Reshaping a minibinder against GreA, swap by swap

GreA is a bacterial transcription elongation factor, here from Actinomycetota. The site is a largely helical surface, where A60, I63, L64, T67 and A68 form a mostly nonpolar patch beside the small G57 and G61. Around it lie the basic R27, R38, K53 and R71, the acidic E35, and Y49 and Q56.

The target sequence is: MPEVQRLSAAAHARLQAELTDLTGRGRIDIAGRIETARLMGDLSENGDYHAAKEEQGKMAGRILRLTAVLRDCEIIDDDPDEDPDETIVAPGVVVELRFPGASSSTEKLLFGSIEERRDGLDVVSPGSPMGKALEGRAAGDEVVYETDAGEVAVEIVSLGR

The 88-residue starting binder is: SDFVEMIIDFLKSYPDYYEDFDPEKMRESFEELVEKDPEFLEELKKAKSPSEKMDIIIKFYEKQRENGELDDDMEDLMLDFILYLMQQ

Co-folded model of the target and the binder:
């Protein structure tokens, strides 16, 4: 069975808004562009028609993917009463990590699926070795995960949304 | 085919939305489409799970769209039908 994606409430809302826009405004717009191009005559040499059909295909693929993701996802809601000091690694959380050999430098990564991506941050997937080690941990924890080059230990310096 | 009849049943279930669609003309169009790709129905019969069936149907839709075998009404109806099945 395909793995159920776990999404933050923010990412879920963003994906739902995109799906609503594509299935409404987007489909109407592309249908209008195709009809306009068709009225211009010979479709085999009509660049506007071919471009519109290509865009229609990309949009249909995106609609189908969004529908599948949203049907099968689990929403990880923020607890509005949650103490910020009790934040744990979960989808949508920004994780600040200190890697071995770095004196005082850190890196910020966004934990979650590619759908969580924002602010230009690299994403660490929950299914990756690093992601599996990070999920559920708190600031101050040291986690170990395996890479092709051996085990890596990282410190979680801070967490945020 | 059973697959085509499912599409036609879906079409008839939403008569206000598809009031300009002729179910018999759509049936003919989809039966002709399926006849041109006999591997599709065979793969569909062999599928062991609803997930496998859905993957086969989506691939068939994408193949026919890319080949230019779907007119605009067929394309819209088939996309809507696939979305309906995914939400059942």

Every structure and outcome here comes from computation, not experiment.

At the start, the binder's fifth helix lays L79, L83 and M86 on the nonpolar patch, while its D72, E75, D76 and D80 form salt bridges with the target's R27, R38 and K53. From the fourth helix, Y61 touches target L64 and R65 touches target G57. Each step makes swaps in the binder and is compared with the working design, the best so far.

The first step, G68D, outperforms the starting design in silico. This loop glycine has no lasting contact with GreA, whereas aspartate forms a salt bridge with target K53, and binder L79 also settles against target R27. Placing a negative charge within reach of the lysine probably explains the gain. D68 enters the working design.

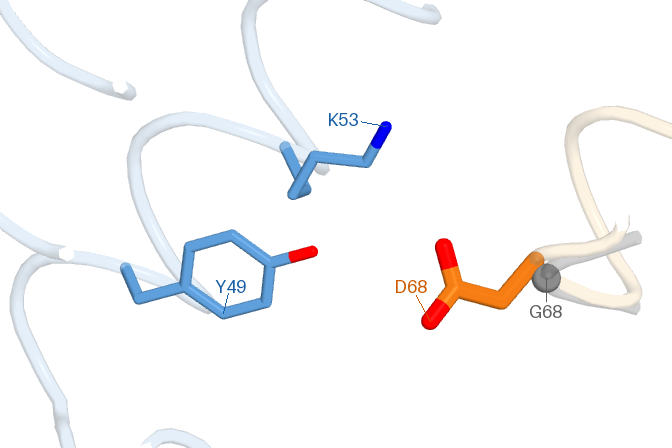
G68D near target Y49 and K53, with the old side chain in gray, the new one in orange and target residues in blue. Each close-up shows one of several predicted models, with close polar atoms joined by dashes; the discussion ignores those that don't recur across predictions.

M86E underperforms by a wide margin in silico. The methionine, late in the fifth helix, rests on target L64, T67 and A68, and its backbone hydrogen-bonds to target R71. With glutamate, no reliable bound arrangement is predicted. Even with an arginine nearby, a carboxylate is probably costly to bury on this patch, and M86 stays.

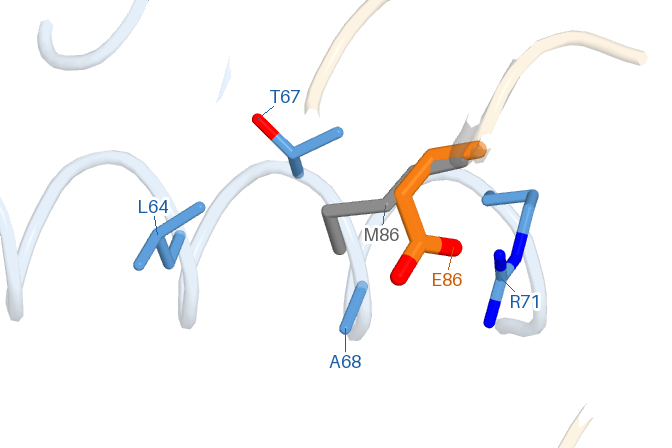
M86E overlaid on the earlier pose, with target L64, T67, A68 and R71.

D72L with L79N also underperforms heavily in silico. The pair removes the acid that meets target R38 and puts a polar amide where leucine lay against target R27 and L64. The model can no longer place the binder with confidence. Either change could be responsible, and neither is kept.

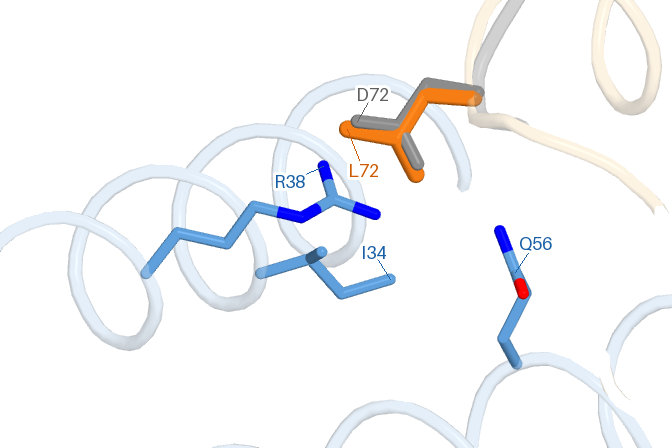
D72L overlaid on the earlier pose, with target I34, R38 and Q56.

With R65T, the binder greatly underperforms in silico. The arginine extends from the fourth helix to lie on target G57, and the threonine variant has no dependable pose. Threonine may be too short to cover the glycine, and its branching near the backbone suits a helix poorly. The swap is dropped.

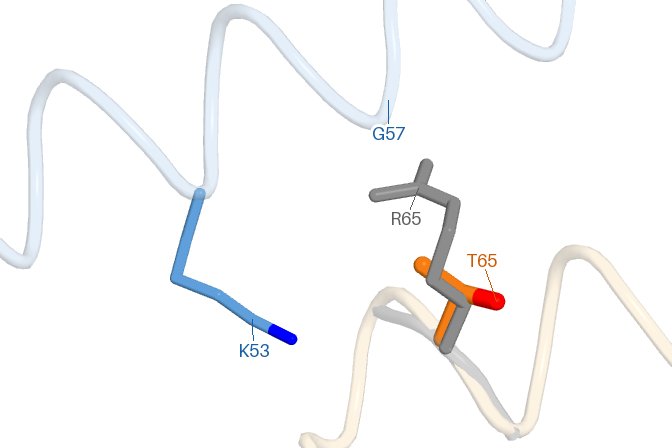
R65T overlaid on the earlier pose, with target K53 and G57.

Next is L79Y, which severely underperforms in silico. Leucine fits between target R27 and L64, while tyrosine leaves the binding mode uncertain. Because this swap comes alone, it shows that position 79 is selective. A large, rigid ring with a hydroxyl probably does not fit the space, so L79 remains.

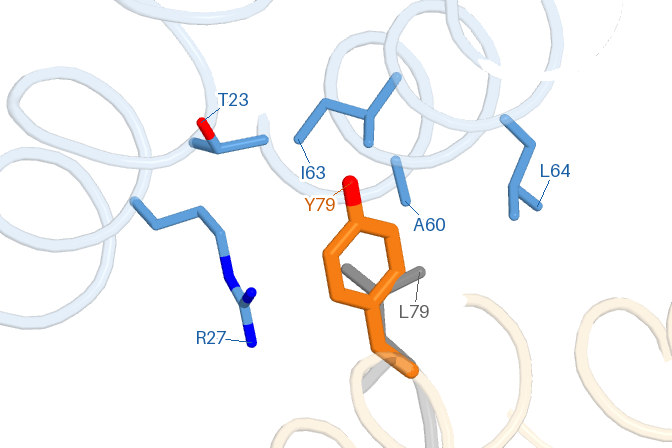
L79Y overlaid on the earlier pose, with target T23, R27, A60, I63 and L64.

Pairing D72L with L79V makes a variant that underperforms badly in silico. The salt bridge to target R38 is again given up, and no convincing complex emerges. Valine keeps position 79 nonpolar but may fall short of target R27 and L64. Since D72L comes with it, valine cannot be judged separately, and both are discarded.

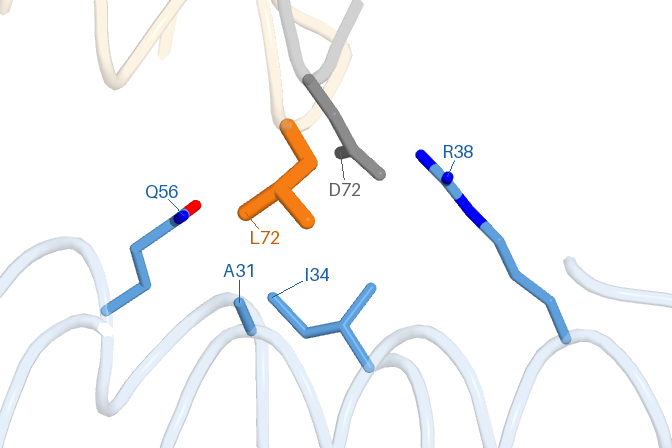
D72L with target A31, I34, R38 and Q56.

D72Y and L83A together underperform by a long way in silico. Tyrosine cannot supply the charge that pairs with target R38, and alanine lacks most of the side chain that covers target I63 and T67. The predicted pose becomes unreliable, plausibly from either loss, and the working design is unchanged.

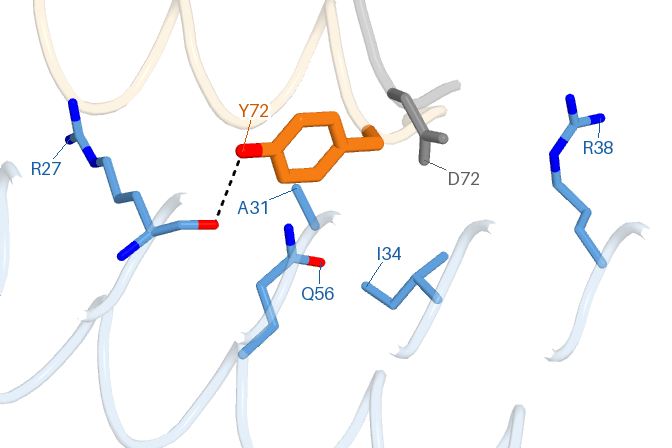
D72Y with target R27, A31, I34, R38 and Q56.

The combination of Y61F and L79E sharply underperforms in silico, with no trustworthy placement on GreA. Binder Y61 lies on target A60 and L64, and phenylalanine removes only its hydroxyl. Glutamate is the more drastic change, bringing a charge to a position that contacts target L64. That makes L79E the likelier cause, though the pair cannot prove it. Neither is retained.

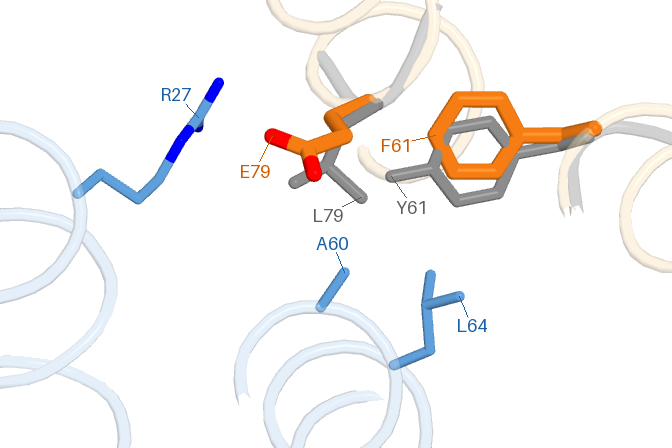
L79E and Y61F overlaid on the earlier pose, with target R27, A60 and L64.

Y14N with E75F outperforms the working design in silico. Position 14 is in a loop and has no persistent target contact in either form. At position 75, the glutamate by now only leans on target Q56, whereas phenylalanine covers both Q56 and A60. Binder I82 also meets target L64, while binder Y61 leaves A60. The ring's broader nonpolar contact is the likely benefit, although an indirect effect of N14 is possible. Both swaps carry forward.

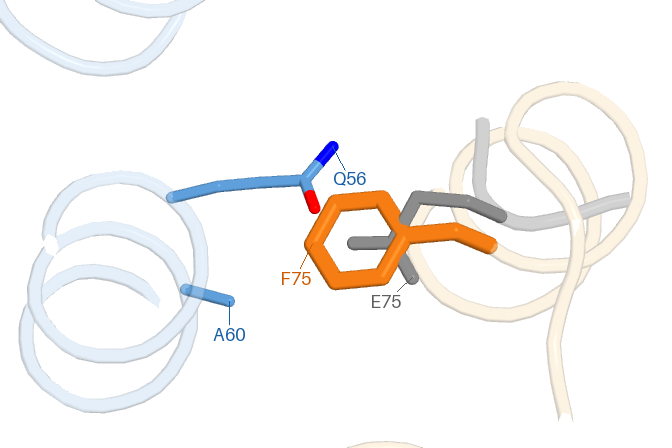
E75F with target Q56 and A60.

In silico, S51N with R65Q outperforms that new working design. Asparagine reaches target M1, where serine had no regular contact. Glutamine still lies on target G57 and adds hydrogen bonds to target Q56 and the backbone of K53. Binder D68 now packs against and hydrogen-bonds to target Y49, and binder I58 meets L64, though binder D72 loses a salt bridge with K53. Position 65 evidently does not require arginine, and glutamine may offer the reach that threonine lacks. The two swaps share the credit and are both kept.

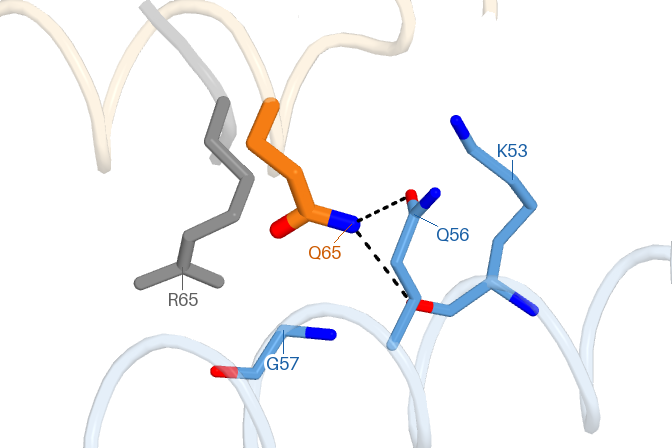
R65Q with target K53, Q56 and G57.

Y17K roughly matches the working design in silico. Neither tyrosine nor lysine holds a contact with GreA from this loop, which fits the neutral result. Binder D68 loses its packing against target Y49 with little apparent cost. The swap is not adopted.

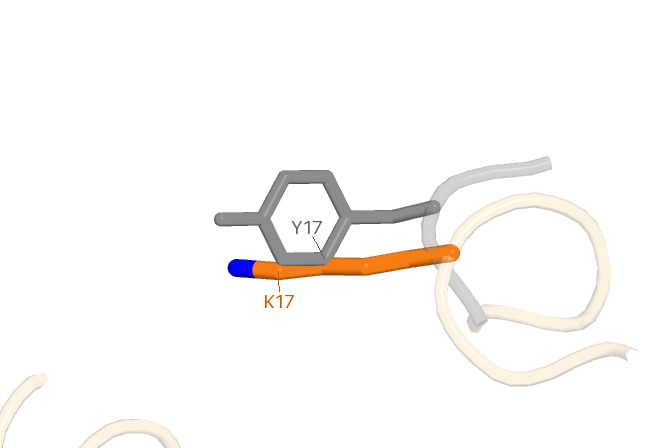
Y17K, with no target residue close enough to be drawn.

D76G underperforms in silico. Aspartate forms a salt bridge with target R27, which glycine only grazes. Binder L79 also loses R27, and binder Q65 loses its hydrogen bond to target Q56. The acid may hold the arginine in place for its neighbor, and glycine may loosen the helix as well. D76 stays.

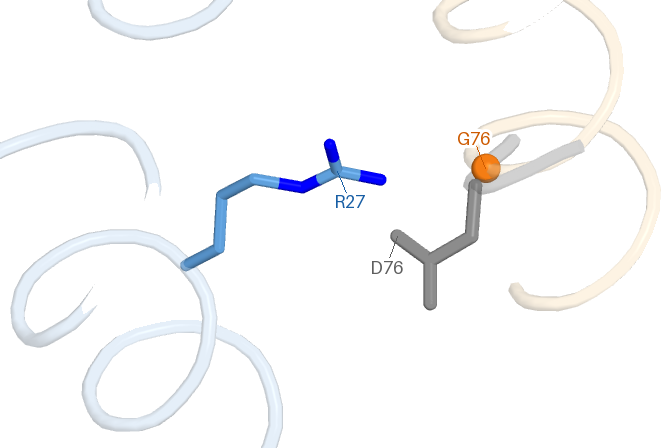
D76G with target R27.

D68N combined with F75E underperforms the working design in silico. Asparagine resembles aspartate in shape but has no charge, and it makes only marginal contact with target Y49 and K53. Glutamate keeps target Q56 but gives up A60, which binder Y61 touches again. The binder also loses the contacts of N51 with target M1, I58 with L64, and Q65 with the K53 backbone. The result agrees with the earlier gains at 68 and 75 without showing which matters more, and D68 and F75 remain.

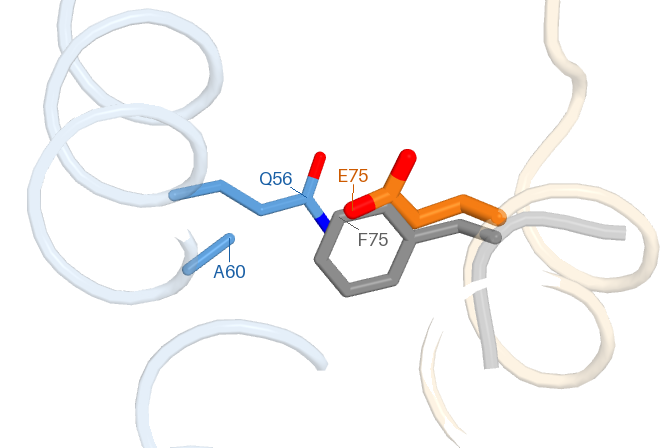
F75E with target Q56 and A60.

Q65E with L79D underperforms drastically in silico, leaving no credible pose. Glutamate lacks the amide hydrogens that glutamine can donate to the backbone of target K53. Aspartate replaces the leucine against target R27 and L64 with a short, charged group. Either could disrupt the interface, and both are set aside.

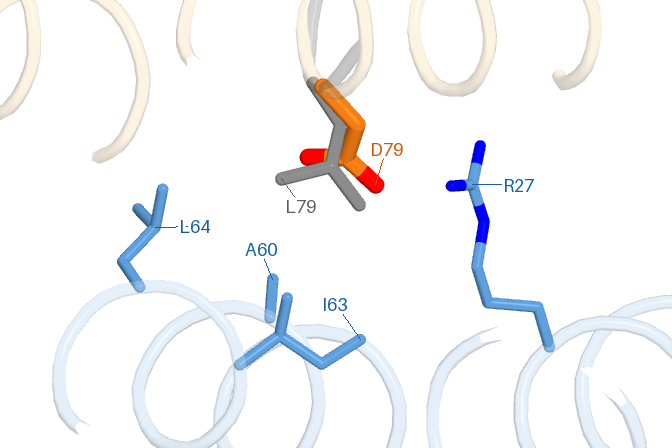
L79D overlaid on the earlier pose, with target R27, A60, I63 and L64.

Together, D80E and M86H greatly underperform in silico, and the binder's placement becomes doubtful. Glutamate preserves the charge that meets target R27 but lengthens the side chain. Histidine puts a rigid, polar ring where methionine molds to target L64, T67 and A68. The earlier M86E result points suspicion at position 86, but D80E is never tested alone. Neither is taken up.

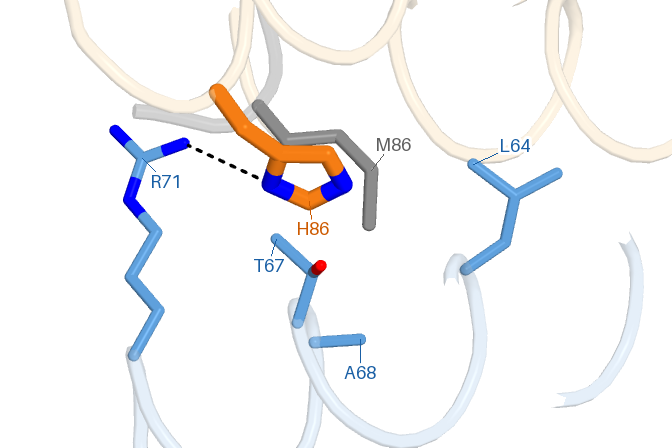
M86H with target L64, T67, A68 and R71.

D76M plus L79G underperforms markedly in silico, again without a well-defined complex. Methionine cannot form the salt bridge with target R27, and glycine removes the side chain lying on R27 and L64. Losing both a charge pair and the packing beside it probably leaves this helix poorly anchored. The working design stands.

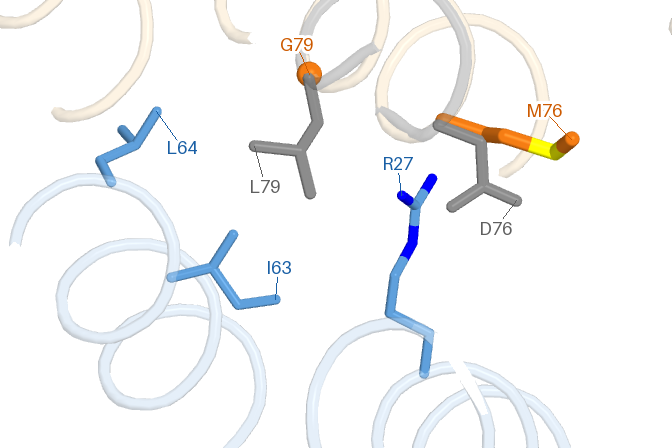
D76M and L79G overlaid on the earlier pose, with target R27, I63 and L64.

The pair I58A and E62L outperforms the working design in silico. In the fourth helix, alanine gives up most of the isoleucine's contact with target L64. Leucine, however, settles on target A60, G61 and L64, where glutamate had no stable contact. Binder Q65 gains packing on target Q56, and binder L79 reaches I63, while binder L83 leaves L64. Small target residues let a leucine come close, which probably accounts for the gain, though A58 may help make room. Both carry forward.

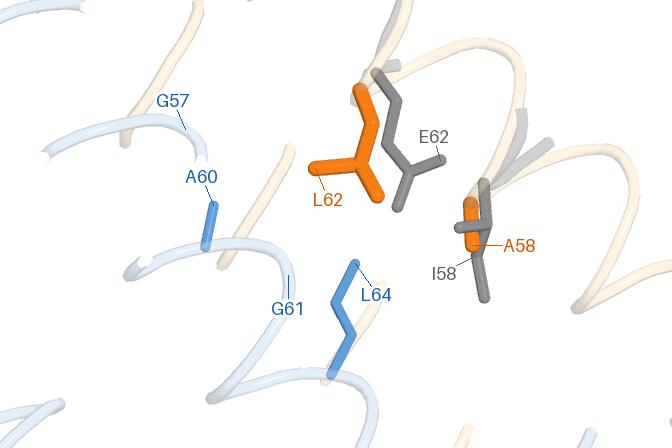
E62L and I58A with target G57, A60, G61 and L64.

A58S with L62V underperforms in silico. Serine, like alanine, only brushes target L64, but valine loses leucine's hold on target A60, G61 and L64. An unfavorable approach between binder D72 and target E35 disappears, yet that does not compensate. The contacts suggest that position 62 needs length as well as nonpolar character, though serine may contribute to the loss. Neither swap is kept.

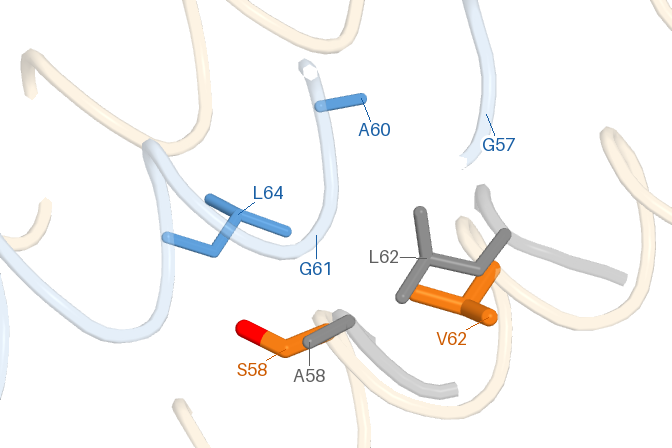
L62V and A58S with target G57, A60, G61 and L64.

The best design overall carries Y14N, S51N, I58A, E62L, R65Q, G68D and E75F. It far outperforms the starting binder in silico, with a confidently predicted interface.

Its sequence is: SDFVEMIIDFLKSNPDYYEDFDPEKMRESFEELVEKDPEFLEELKKAKSPNEKMDIIAKFYLKQQENDELDDDMFDLMLDFILYLMQQ

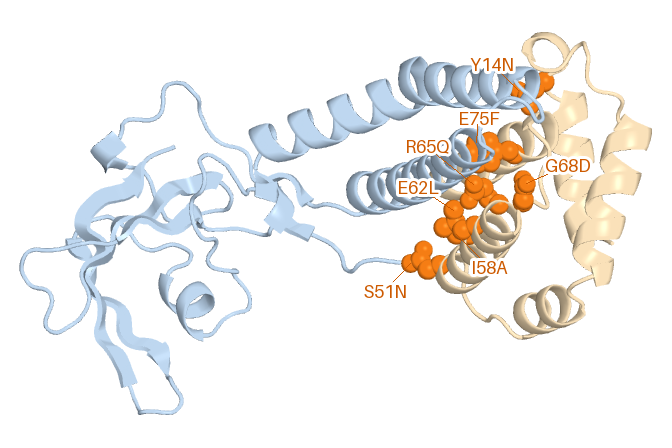
The final complex, with the target in pale blue, the binder in pale orange and side chains that differ from the start as orange spheres.

Against GreA, the predictions favor a nonpolar center that covers the target from A60 to A68. Binder L62, L79, L83 and M86 supply flexible aliphatic side chains, joined by Y61 and I82 on target L64 and by the F75 ring on target Q56 and A60. Single swaps support leucine at 79 and methionine at 86, while the case for 62, 75 and 83 rests on paired swaps and contacts.

At the rim, the predictions favor acids facing the target's basic residues: binder D68 at K53, D72 at R38, and D76 and D80 at R27. D68 and D76 have the most direct support, and D72 sits near the like-charged target E35. Glutamine suits position 65, where it can hydrogen-bond to target Q56 and the K53 backbone, and binder N51 and D55 add contacts with target M1. The modelled outcomes argue against putting charged or polar groups in the center, shortening its leucines, placing tyrosine at 79 or threonine at 65, and removing the acids that meet the target's arginines and lysine.